The starting design is a nanobody that sits with all three CDR loops against the helices of a winged helix-turn-helix domain-containing protein from Streptomyces.

Target: MAVTEGPAREVDHGSATPVYVQIARFVIEDIESGKLPVGRRIPSESAMKGEFGVARDTARHAVDYLRTEGYVHTVPQRGTFVLDRSAAPKAE

Starting binder: EVQLVESGGGLVQPGRSLTLSCAASGFPVSKYHMGWYRQAPGKQRELVAAIFFSRINYADSVKGRFTISRDNAKNSIYLQMNSLRPEDTALYYCAAGVYSTGYDYWGQGTQVTVSS

In silico complex, binder last:
């Protein structure tokens, strides 16, 4: 299994890890490095489709993973944005 | 083949320290949810510590005493256990998963016994 550390970011269709999870992890890397700061819009599903050469549904699933894992939230008609995890609403 | 191999368990006196190690193969620890779980006799397995990218979580009972860490070059995670108490006695497991809500791979465990 290859660990991609350099500038080339490609999905591995042969991996046991679903492709949409691999894409989401690239976004998490950008969030963690500061390329996508809190409040920043993440790349659109179309941009992800173009960058990684995947189907629209795969890009949609990547955004769903990011949302489920608490990295982003979607604002209708405005996009999907990096969450401030230090200020996330408490479950009451 | 995915494997998780824990080491570092043993018998120690209360107040002492131990470091547990988990060597992973078949996947990169840098990109998976990694965790330490423990199970004492007659109790349910419980999360002790978890790490995913920069997100680290601890069980309330170990906060301030235990530290999880990751060494990507060695493809390993560690659990530094300070100020050990008899209630920390348990079989400690390393676990790995794709999602924060479930772990797909588990080691065989390493026993930690804290006793006078």
């Amino acid at each position: 299994m290859a660990v991609t550390e350099g500038p080339a970011r490609e999905v591995d269709h042969g991996s046991a890890t679903p492709v949409y999870v691999q894409i989401a992890r690239f976004v998490i890397e950008d969030i963690e490095s500061g390329k996508l700061p809190v409040g920043r819009r993440i790349p659109s599903e179309s941009a992800m489709k173009g960058e990684f050469g995947v189907a629209r549904d795969t890009a949609r699933h990547a955004v769903d993973y990011l949302r489920t894992e608490g990295y982003v939230h979607t604002v209708p008609q405005r996009g999907t944005f990096v969450l401030d995890r230090s200020a996330a609403p408490k479950a009451e | 083949e995915v494997q998780l191999v824990e080491s570092g368990g043993g018998l120690v006196q209360p107040g002492r320290s131990l470091t547990l190690s988990c060597a992973a193969s078949g996947f990169p620890v840098s990109k998976y949810h990694m965790g330490w779980y423990r199970q004492a006799p007659g109790k349910q397995r419980e999360l002790v510590a978890a790490i995913f990218f920069s997100r680290i979580n601890y069980a309330d009972s170990v906060k301030g005493r235990f530290t999880i860490s990751r060494d990507n070059a060695k493809n390993s995670i560690y659990l530094q256990m300070n100020s050990l108490r008899p209630e920390d006695t348990a079989l400690y497991y390393c676990a790995a998963g794709v999602y924060s809500t479930g772990y797909d791979y588990w080691g065989q465990g390493t026993q930690v016994t804290v006793s006078s």

Numbering is sequential along each chain, not by an antibody scheme. CDR1 lies over target Thr17 and Arg25, CDR2 covers Ile28 and Tyr71, and CDR3 meets Val21 and Tyr65. Each loop also hydrogen-bonds to target Glu69. Every structure and binding outcome here comes from computation, not experiment.

## Mutant 1

Binder His33 changes to Phe, Val98 to Leu, Tyr99 to Arg and Ser100 to Thr. His33 and Ser100 originally hydrogen-bond to target Glu69, while the other two engage Tyr65. Against the starting baseline, the replacements sharply lower predicted affinity. No reliable pose emerges, perhaps partly because Phe cannot supply histidine's hydrogen bond.

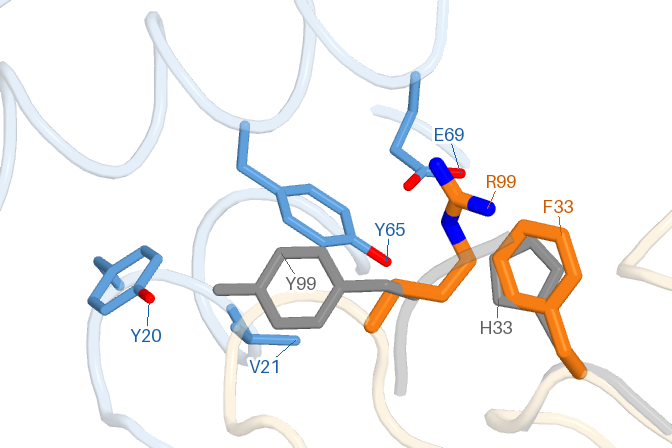
Tyr99 to Arg and His33 to Phe are overlaid near target Tyr65 and Glu69, with old side chains gray, new ones orange and target residues blue. In every panel, a dashed line is a polar contact in that particular model; some don't hold up in repeat predictions, and the text doesn't count them.

## Mutant 2

Binder Gly26, which has no steady partner, changes to Trp, and His33, bonded to target Glu69, to Asp. The modelled grip is far looser, with no dependable placement. Asp may repel the glutamate, though the bulky Trp could also contribute.

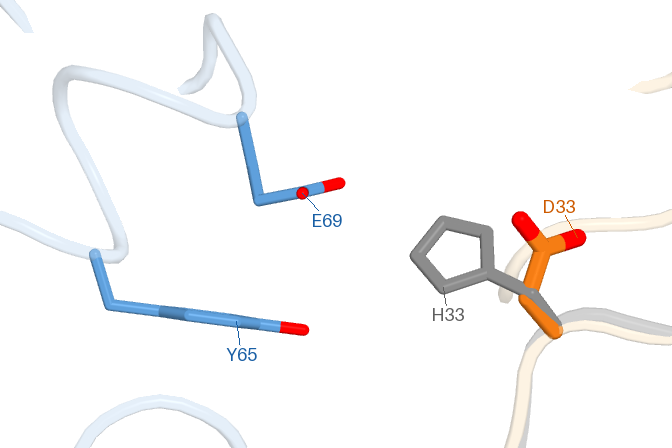
His33 to Asp is overlaid near target Tyr65 and Glu69.

## Mutant 3

Binder Tyr32 changes to Phe, Phe52 to Leu, Phe53 to Arg and Val98 to Leu. The tyrosine bonds to target Thr17, both phenylalanines cover Ile28, and the valine meets Val21. Interaction is predicted to be strongly disfavoured, and the pose is uncertain. Losing the aromatic cover over a hydrophobic patch is one plausible cause.

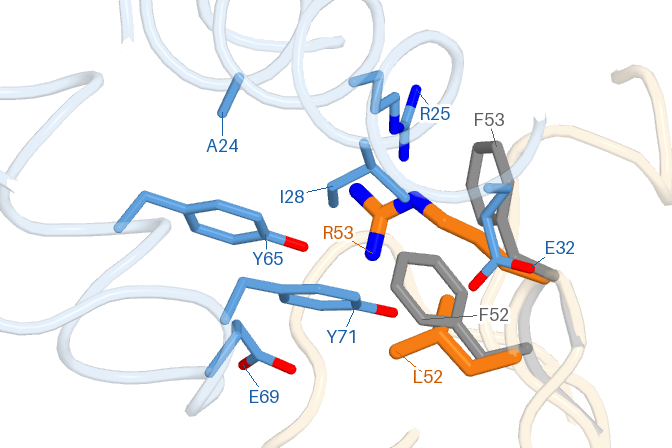
Phe53 to Arg and Phe52 to Leu are overlaid near target Ile28 and Tyr71.

## Mutant 4

Binder Gly26 changes to Ser, Phe27 to Met and Tyr32 to Leu. Only Tyr32 has steady partners, target Thr17 and Arg25. Computed affinity falls far below baseline, and new contacts cannot be assigned. Leu lacks the hydroxyl that bonds to the threonine, which may matter.

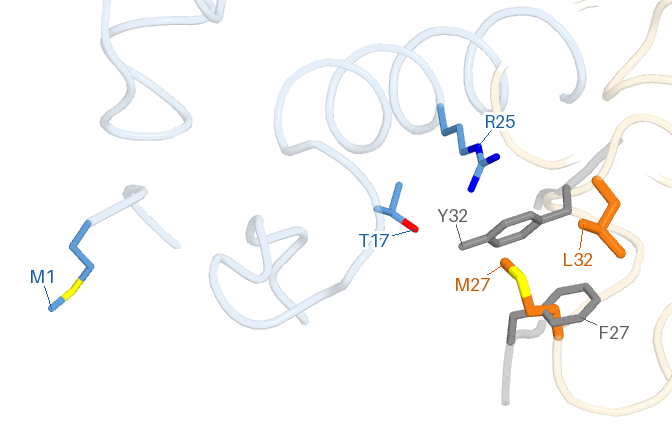
Tyr32 to Leu and Phe27 to Met appear with target Thr17 and Arg25.

## Mutant 5

Binder Pro28 changes to Leu, Lys31 to Tyr and Arg55 to Gln. The proline has no steady contact, the lysine meets target Arg25 and pairs with Glu29, and the arginine bonds to the Glu69 backbone close to Arg85. The predicted grip is tighter, and this mutant becomes the baseline.

In a shifted pose, Tyr31 spreads across target Thr17, Val21, Gln22 and Arg25, hydrogen-bonding to the last. Gln55 bonds to target Tyr71 and Arg85, while Leu28 only grazes target Thr17. Broader packing and relief of charge repulsion may outweigh the lost salt bridge and the diminished contacts of binder Tyr32.

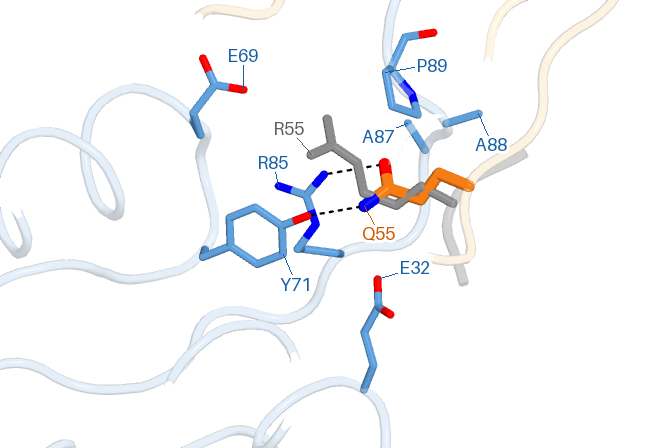
Arg55 to Gln appears with target Glu69, Tyr71 and Arg85.

## Mutant 6

Binder Tyr31 changes to Gln, Asn57 to Trp, and Val98 and Tyr99 both to Arg. Tyr31 covers target Val21 and Arg25, Asn57 brushes target Pro89, and the CDR3 pair rests on target Tyr65. Modelled interaction is heavily disfavoured, without a settled pose. Adjacent positive charges probably suit this aromatic surface poorly.

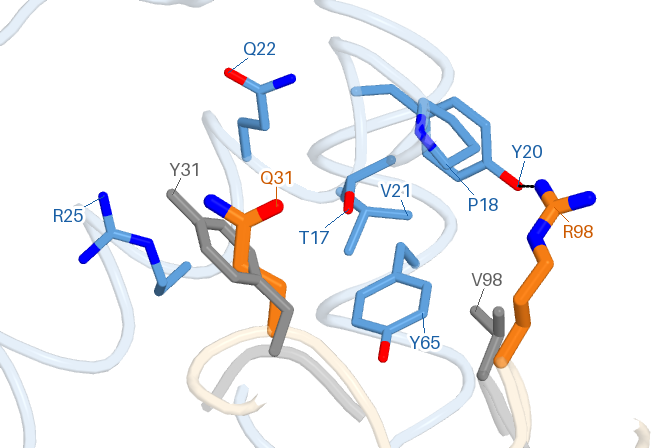
Tyr31 to Gln and Val98 to Arg appear with target Val21, Arg25 and Tyr65.

## Mutant 7

Binder Tyr32 changes to Val, Ser54 to Gly and Ser100 to Trp. The tyrosine skims target Thr17 and Pro18, and the serines bond to Glu32 and Glu69 respectively. The replacements greatly lower expected affinity. The geometry is unresolved, but removing two hydroxyls that serve carboxylates is a likely cost.

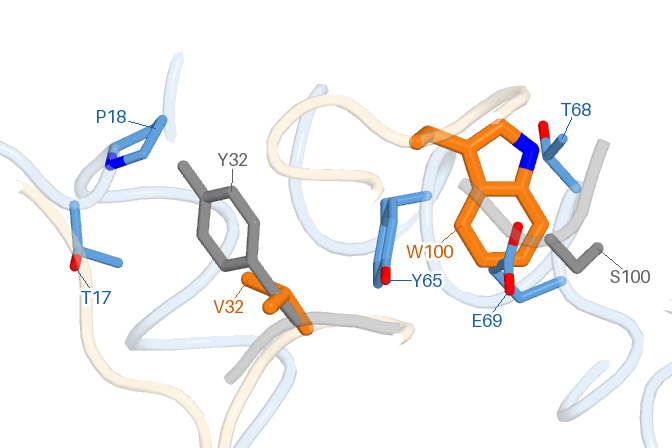
Ser100 to Trp and Tyr32 to Val are overlaid near target Glu69 and Thr17.

## Mutant 8

Binder Phe27 changes to Gln, Phe53 to Tyr, Gln55 to Ile and Tyr99 to Thr. In order, the originals graze target Thr17, cover Arg25 and Ile28, bond to Tyr71 and Arg85, and lie against Tyr65 and Thr68. The computed grip is much looser and the placement unreliable. Ile cannot make glutamine's side-chain bonds, and Thr may be too short to replace a ring.

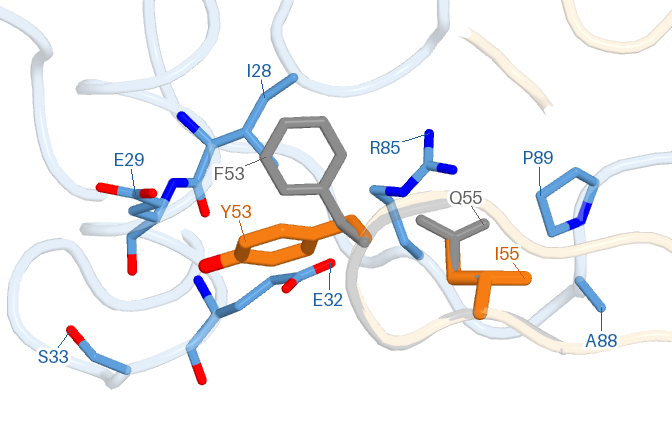
Phe53 to Tyr and Gln55 to Ile are overlaid near target Ile28 and Arg85.

## Mutant 9

Binder Phe27 and Tyr31 change to Ser, Val98 to Asn and Tyr103 to Ile. Their target neighbours include Thr17, Arg25, Tyr65 and Ala91 respectively. Interaction is predicted to be strongly disfavoured. No trustworthy complex results, possibly because so much nonpolar surface disappears.

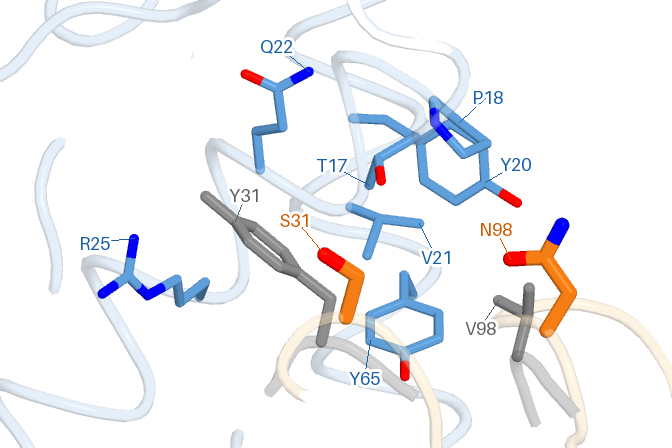
Tyr31 to Ser and Val98 to Asn are overlaid near target Arg25 and Tyr65.

## Mutant 10

Binder Leu28, lightly touching target Thr17, returns to Pro, and Tyr31, spanning target Thr17, Val21, Gln22 and Arg25, changes to Leu. The pair raises predicted affinity and is carried forward as the baseline.

Pro28 remains peripheral, and Leu31 meets only target Arg25. However, binder Tyr32 regains its bond to target Thr17, and framework Leu47 reaches target Glu92. CDR1 may sit more comfortably, though neither replacement can be credited alone.

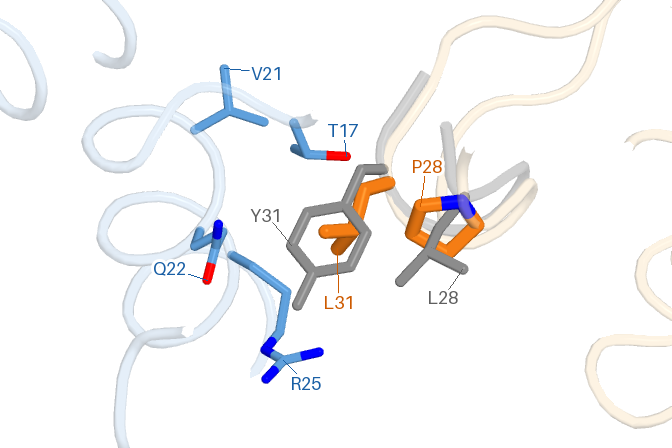
Tyr31 to Leu and Leu28 to Pro appear with target Thr17 and Arg25.

## Mutant 11

Binder Leu31 changes to Ile, Phe52 to Tyr, Asn57 to His and Ser100 to Arg. The originals respectively meet target Arg25, cover Ile28 and Tyr71, brush Ala91 and bond to Glu69. The modelled grip is far looser, with no clear pose. Although its charge complements glutamate, Arg may be too large here.

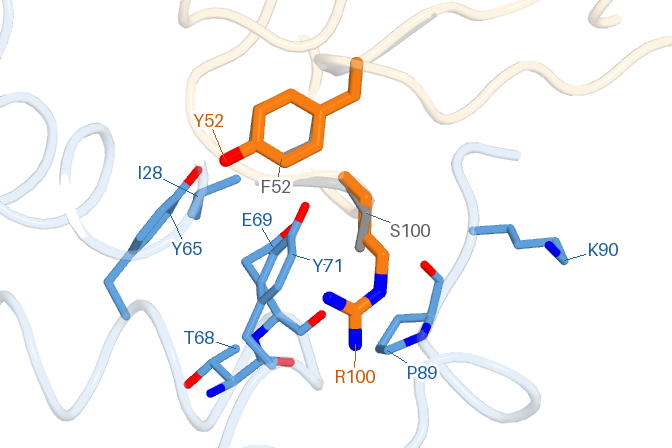
Ser100 to Arg and Phe52 to Tyr are overlaid near target Ile28, Glu69 and Tyr71.

## Mutant 12

Binder Phe53 changes to Met, Ser54 to His and Ser100 to Phe. The original ring lies on target Arg25 and Ile28, and the serines bond to Glu32 and Glu69. Computed interaction is greatly disfavoured and the arrangement uncertain. Rings in place of serines may crowd both polar sites.

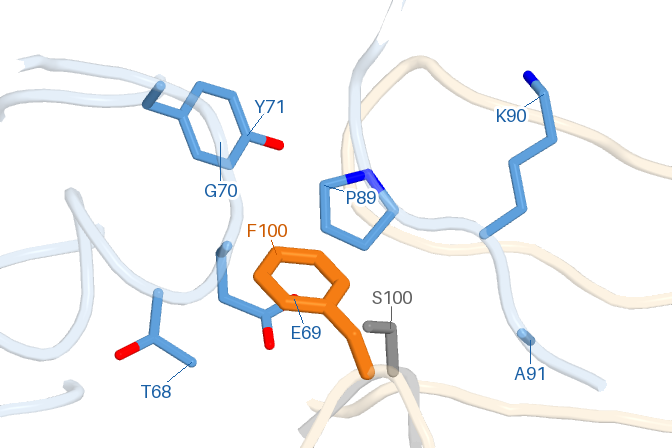
Ser100 to Phe is overlaid near target Thr68 and Glu69.

## Mutant 13

Binder Phe52, against target Ile28 and Tyr71, changes to Ile, and Ser100, whose backbone bonds to target Glu69, to Thr. Predicted affinity drops far below baseline, with no secure pose. Both new side chains branch at the beta carbon, suggesting that similar polarity cannot compensate for altered shape.

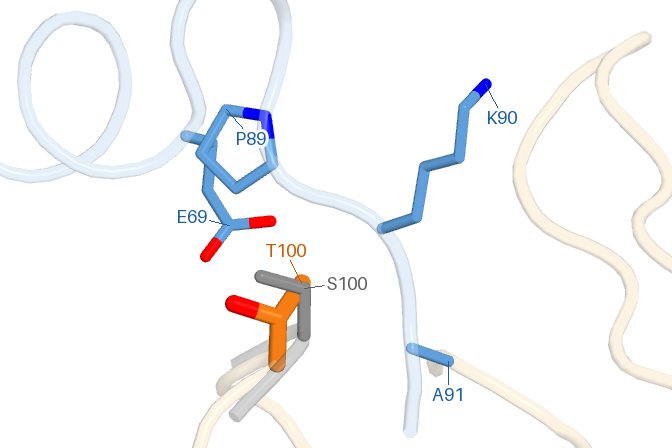
Ser100 to Thr is overlaid near target Glu69 and Lys90.

## Mutant 14

Binder Phe52 changes to His and Tyr99 to Arg. The first covers target Ile28 and Tyr71, the second Tyr65, Thr68 and Glu69. The expected grip is much looser.

His52 bonds to target Tyr65 and still meets Tyr71, but leaves Ile28. Arg99 bonds to target Tyr20, and neither it nor binder Val98 retains packing against target Tyr65. The new hydrogen bonds apparently fail to repay the lost nonpolar contact.

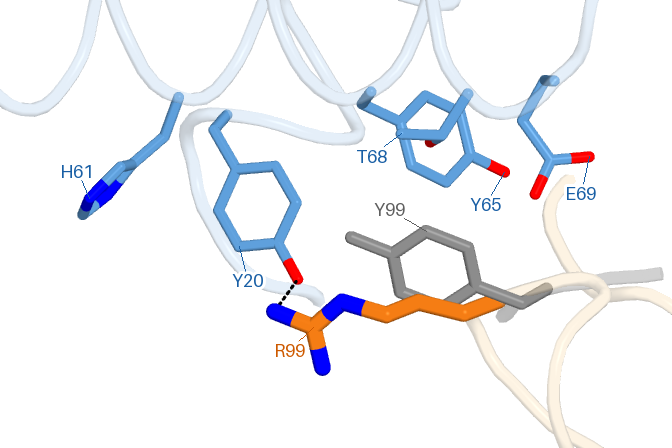
Tyr99 to Arg appears with target Tyr20 and Tyr65.

## Mutant 15

Binder Gly26, grazing target Ala16, changes to Phe, and Tyr99, resting on the target's Tyr65 helix, to Trp. Modelled interaction is strongly disfavoured, leaving the contacts unknown. The larger ring may fit poorly, or CDR1 may need glycine's flexibility.

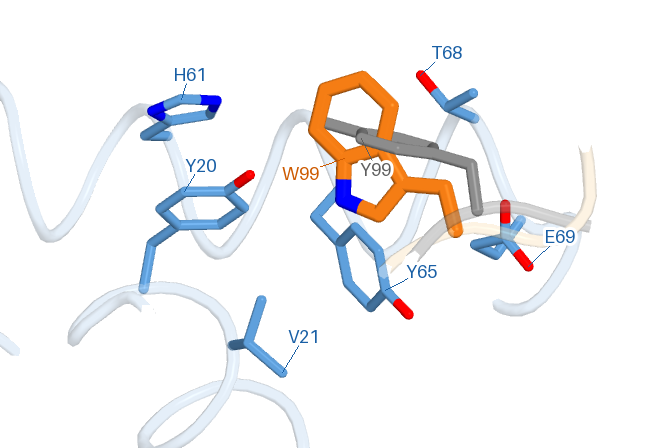
Tyr99 to Trp is overlaid near target Tyr65 and Thr68.

## Mutant 16

Binder Leu31 changes to Glu, Phe52 to Met, Asn57 to Phe and Tyr99 to Arg. Their target neighbours include Arg25, Ile28, Ala91 and Tyr65 respectively. The replacements sharply lower computed affinity and yield no convincing pose. Losing two interface rings probably outweighs any new charge pairing.

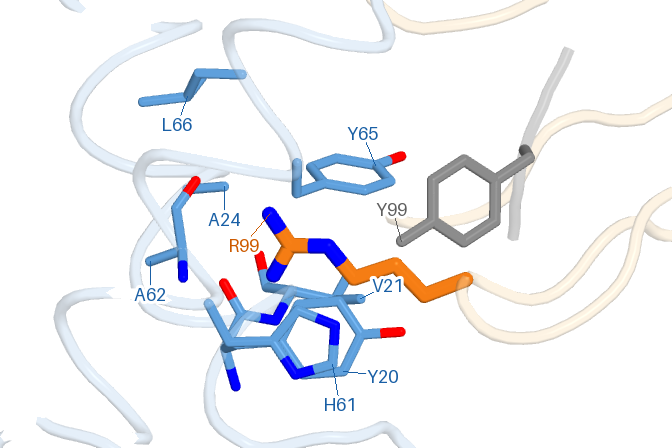
Tyr99 to Arg is overlaid near target Tyr20 and Tyr65.

## Mutant 17

Binder Leu31 changes to Tyr, Gln55 to Arg, Gly102 to Thr and Tyr103 to Arg. The leucine meets target Arg25, the glutamine bonds to Arg85 and the tyrosine touches Ala91, while the glycine has no steady partner. The predicted grip is tighter, and all four replacements are kept.

Tyr31 covers target Thr17, Gln22 and Arg25. Arg55 forms a salt bridge with target Glu69, bonds to its backbone and lies against Tyr71 and Ala88. Thr102 and Arg103 make little or no contact, but binder Ser100 and Thr101 now engage target Glu92, and Ser54 gains a bond to target Arg85. The gain may combine packing, charge pairing and a better seat for the target's tail.

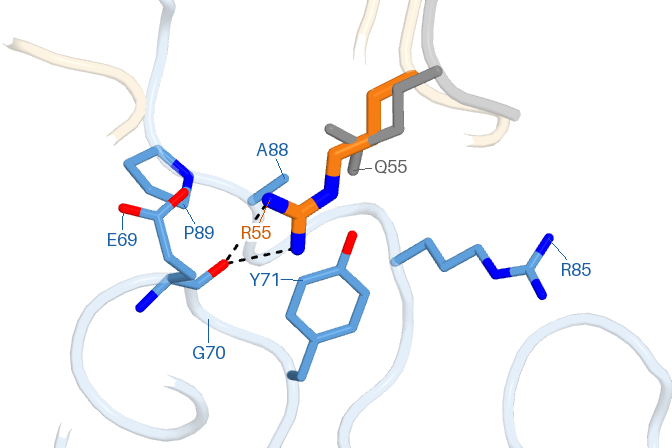
Gln55 to Arg appears with target Glu69, Tyr71 and Ala88.

## What the target favours

Mutant 17 is the best design overall, with far better predicted binding than the start. Its net replacements are Lys31 to Tyr, Gly102 to Thr and Tyr103 to Arg.

Final binder: EVQLVESGGGLVQPGRSLTLSCAASGFPVSYYHMGWYRQAPGKQRELVAAIFFSRINYADSVKGRFTISRDNAKNSIYLQMNSLRPEDTALYYCAAGVYSTTRDYWGQGTQVTVSS

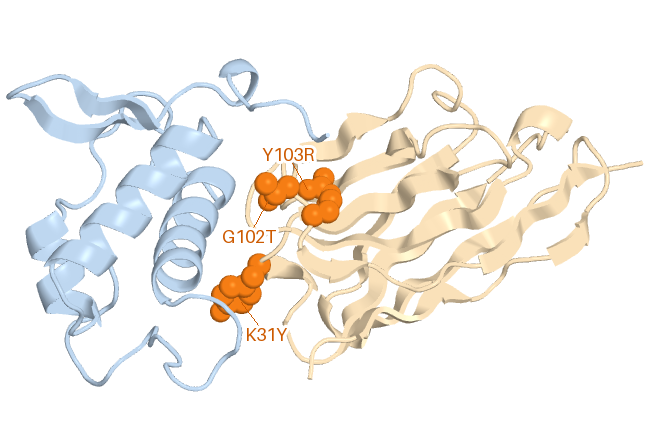
The final complex shows the target in pale blue and the binder in pale orange, with side chains that differ from the start as orange spheres.

Because every mutant combines replacements, preferences at single positions are inferences. The predictions favour a nonpolar core, with binder Phe52 and Phe53 over target Ile28, and Val98 and Tyr99 against target Tyr65. Binder position 31 accepts Tyr or Leu along target Arg25, while Tyr32 offers a hydroxyl to target Thr17.

Around this core they favour hydrogen-bond donors facing the target's glutamates: His33, Arg55 and Ser100 for target Glu69, and Ser54 for target Glu32. Gln also serves at binder position 55. Binder Tyr37, Ser100 and Thr101 hold the target's terminal Glu92.

The predictions argue against enlarging binder Ser54 or Ser100, placing an acid beside target Glu69, or trading the core's packing for polar, charged or differently shaped side chains.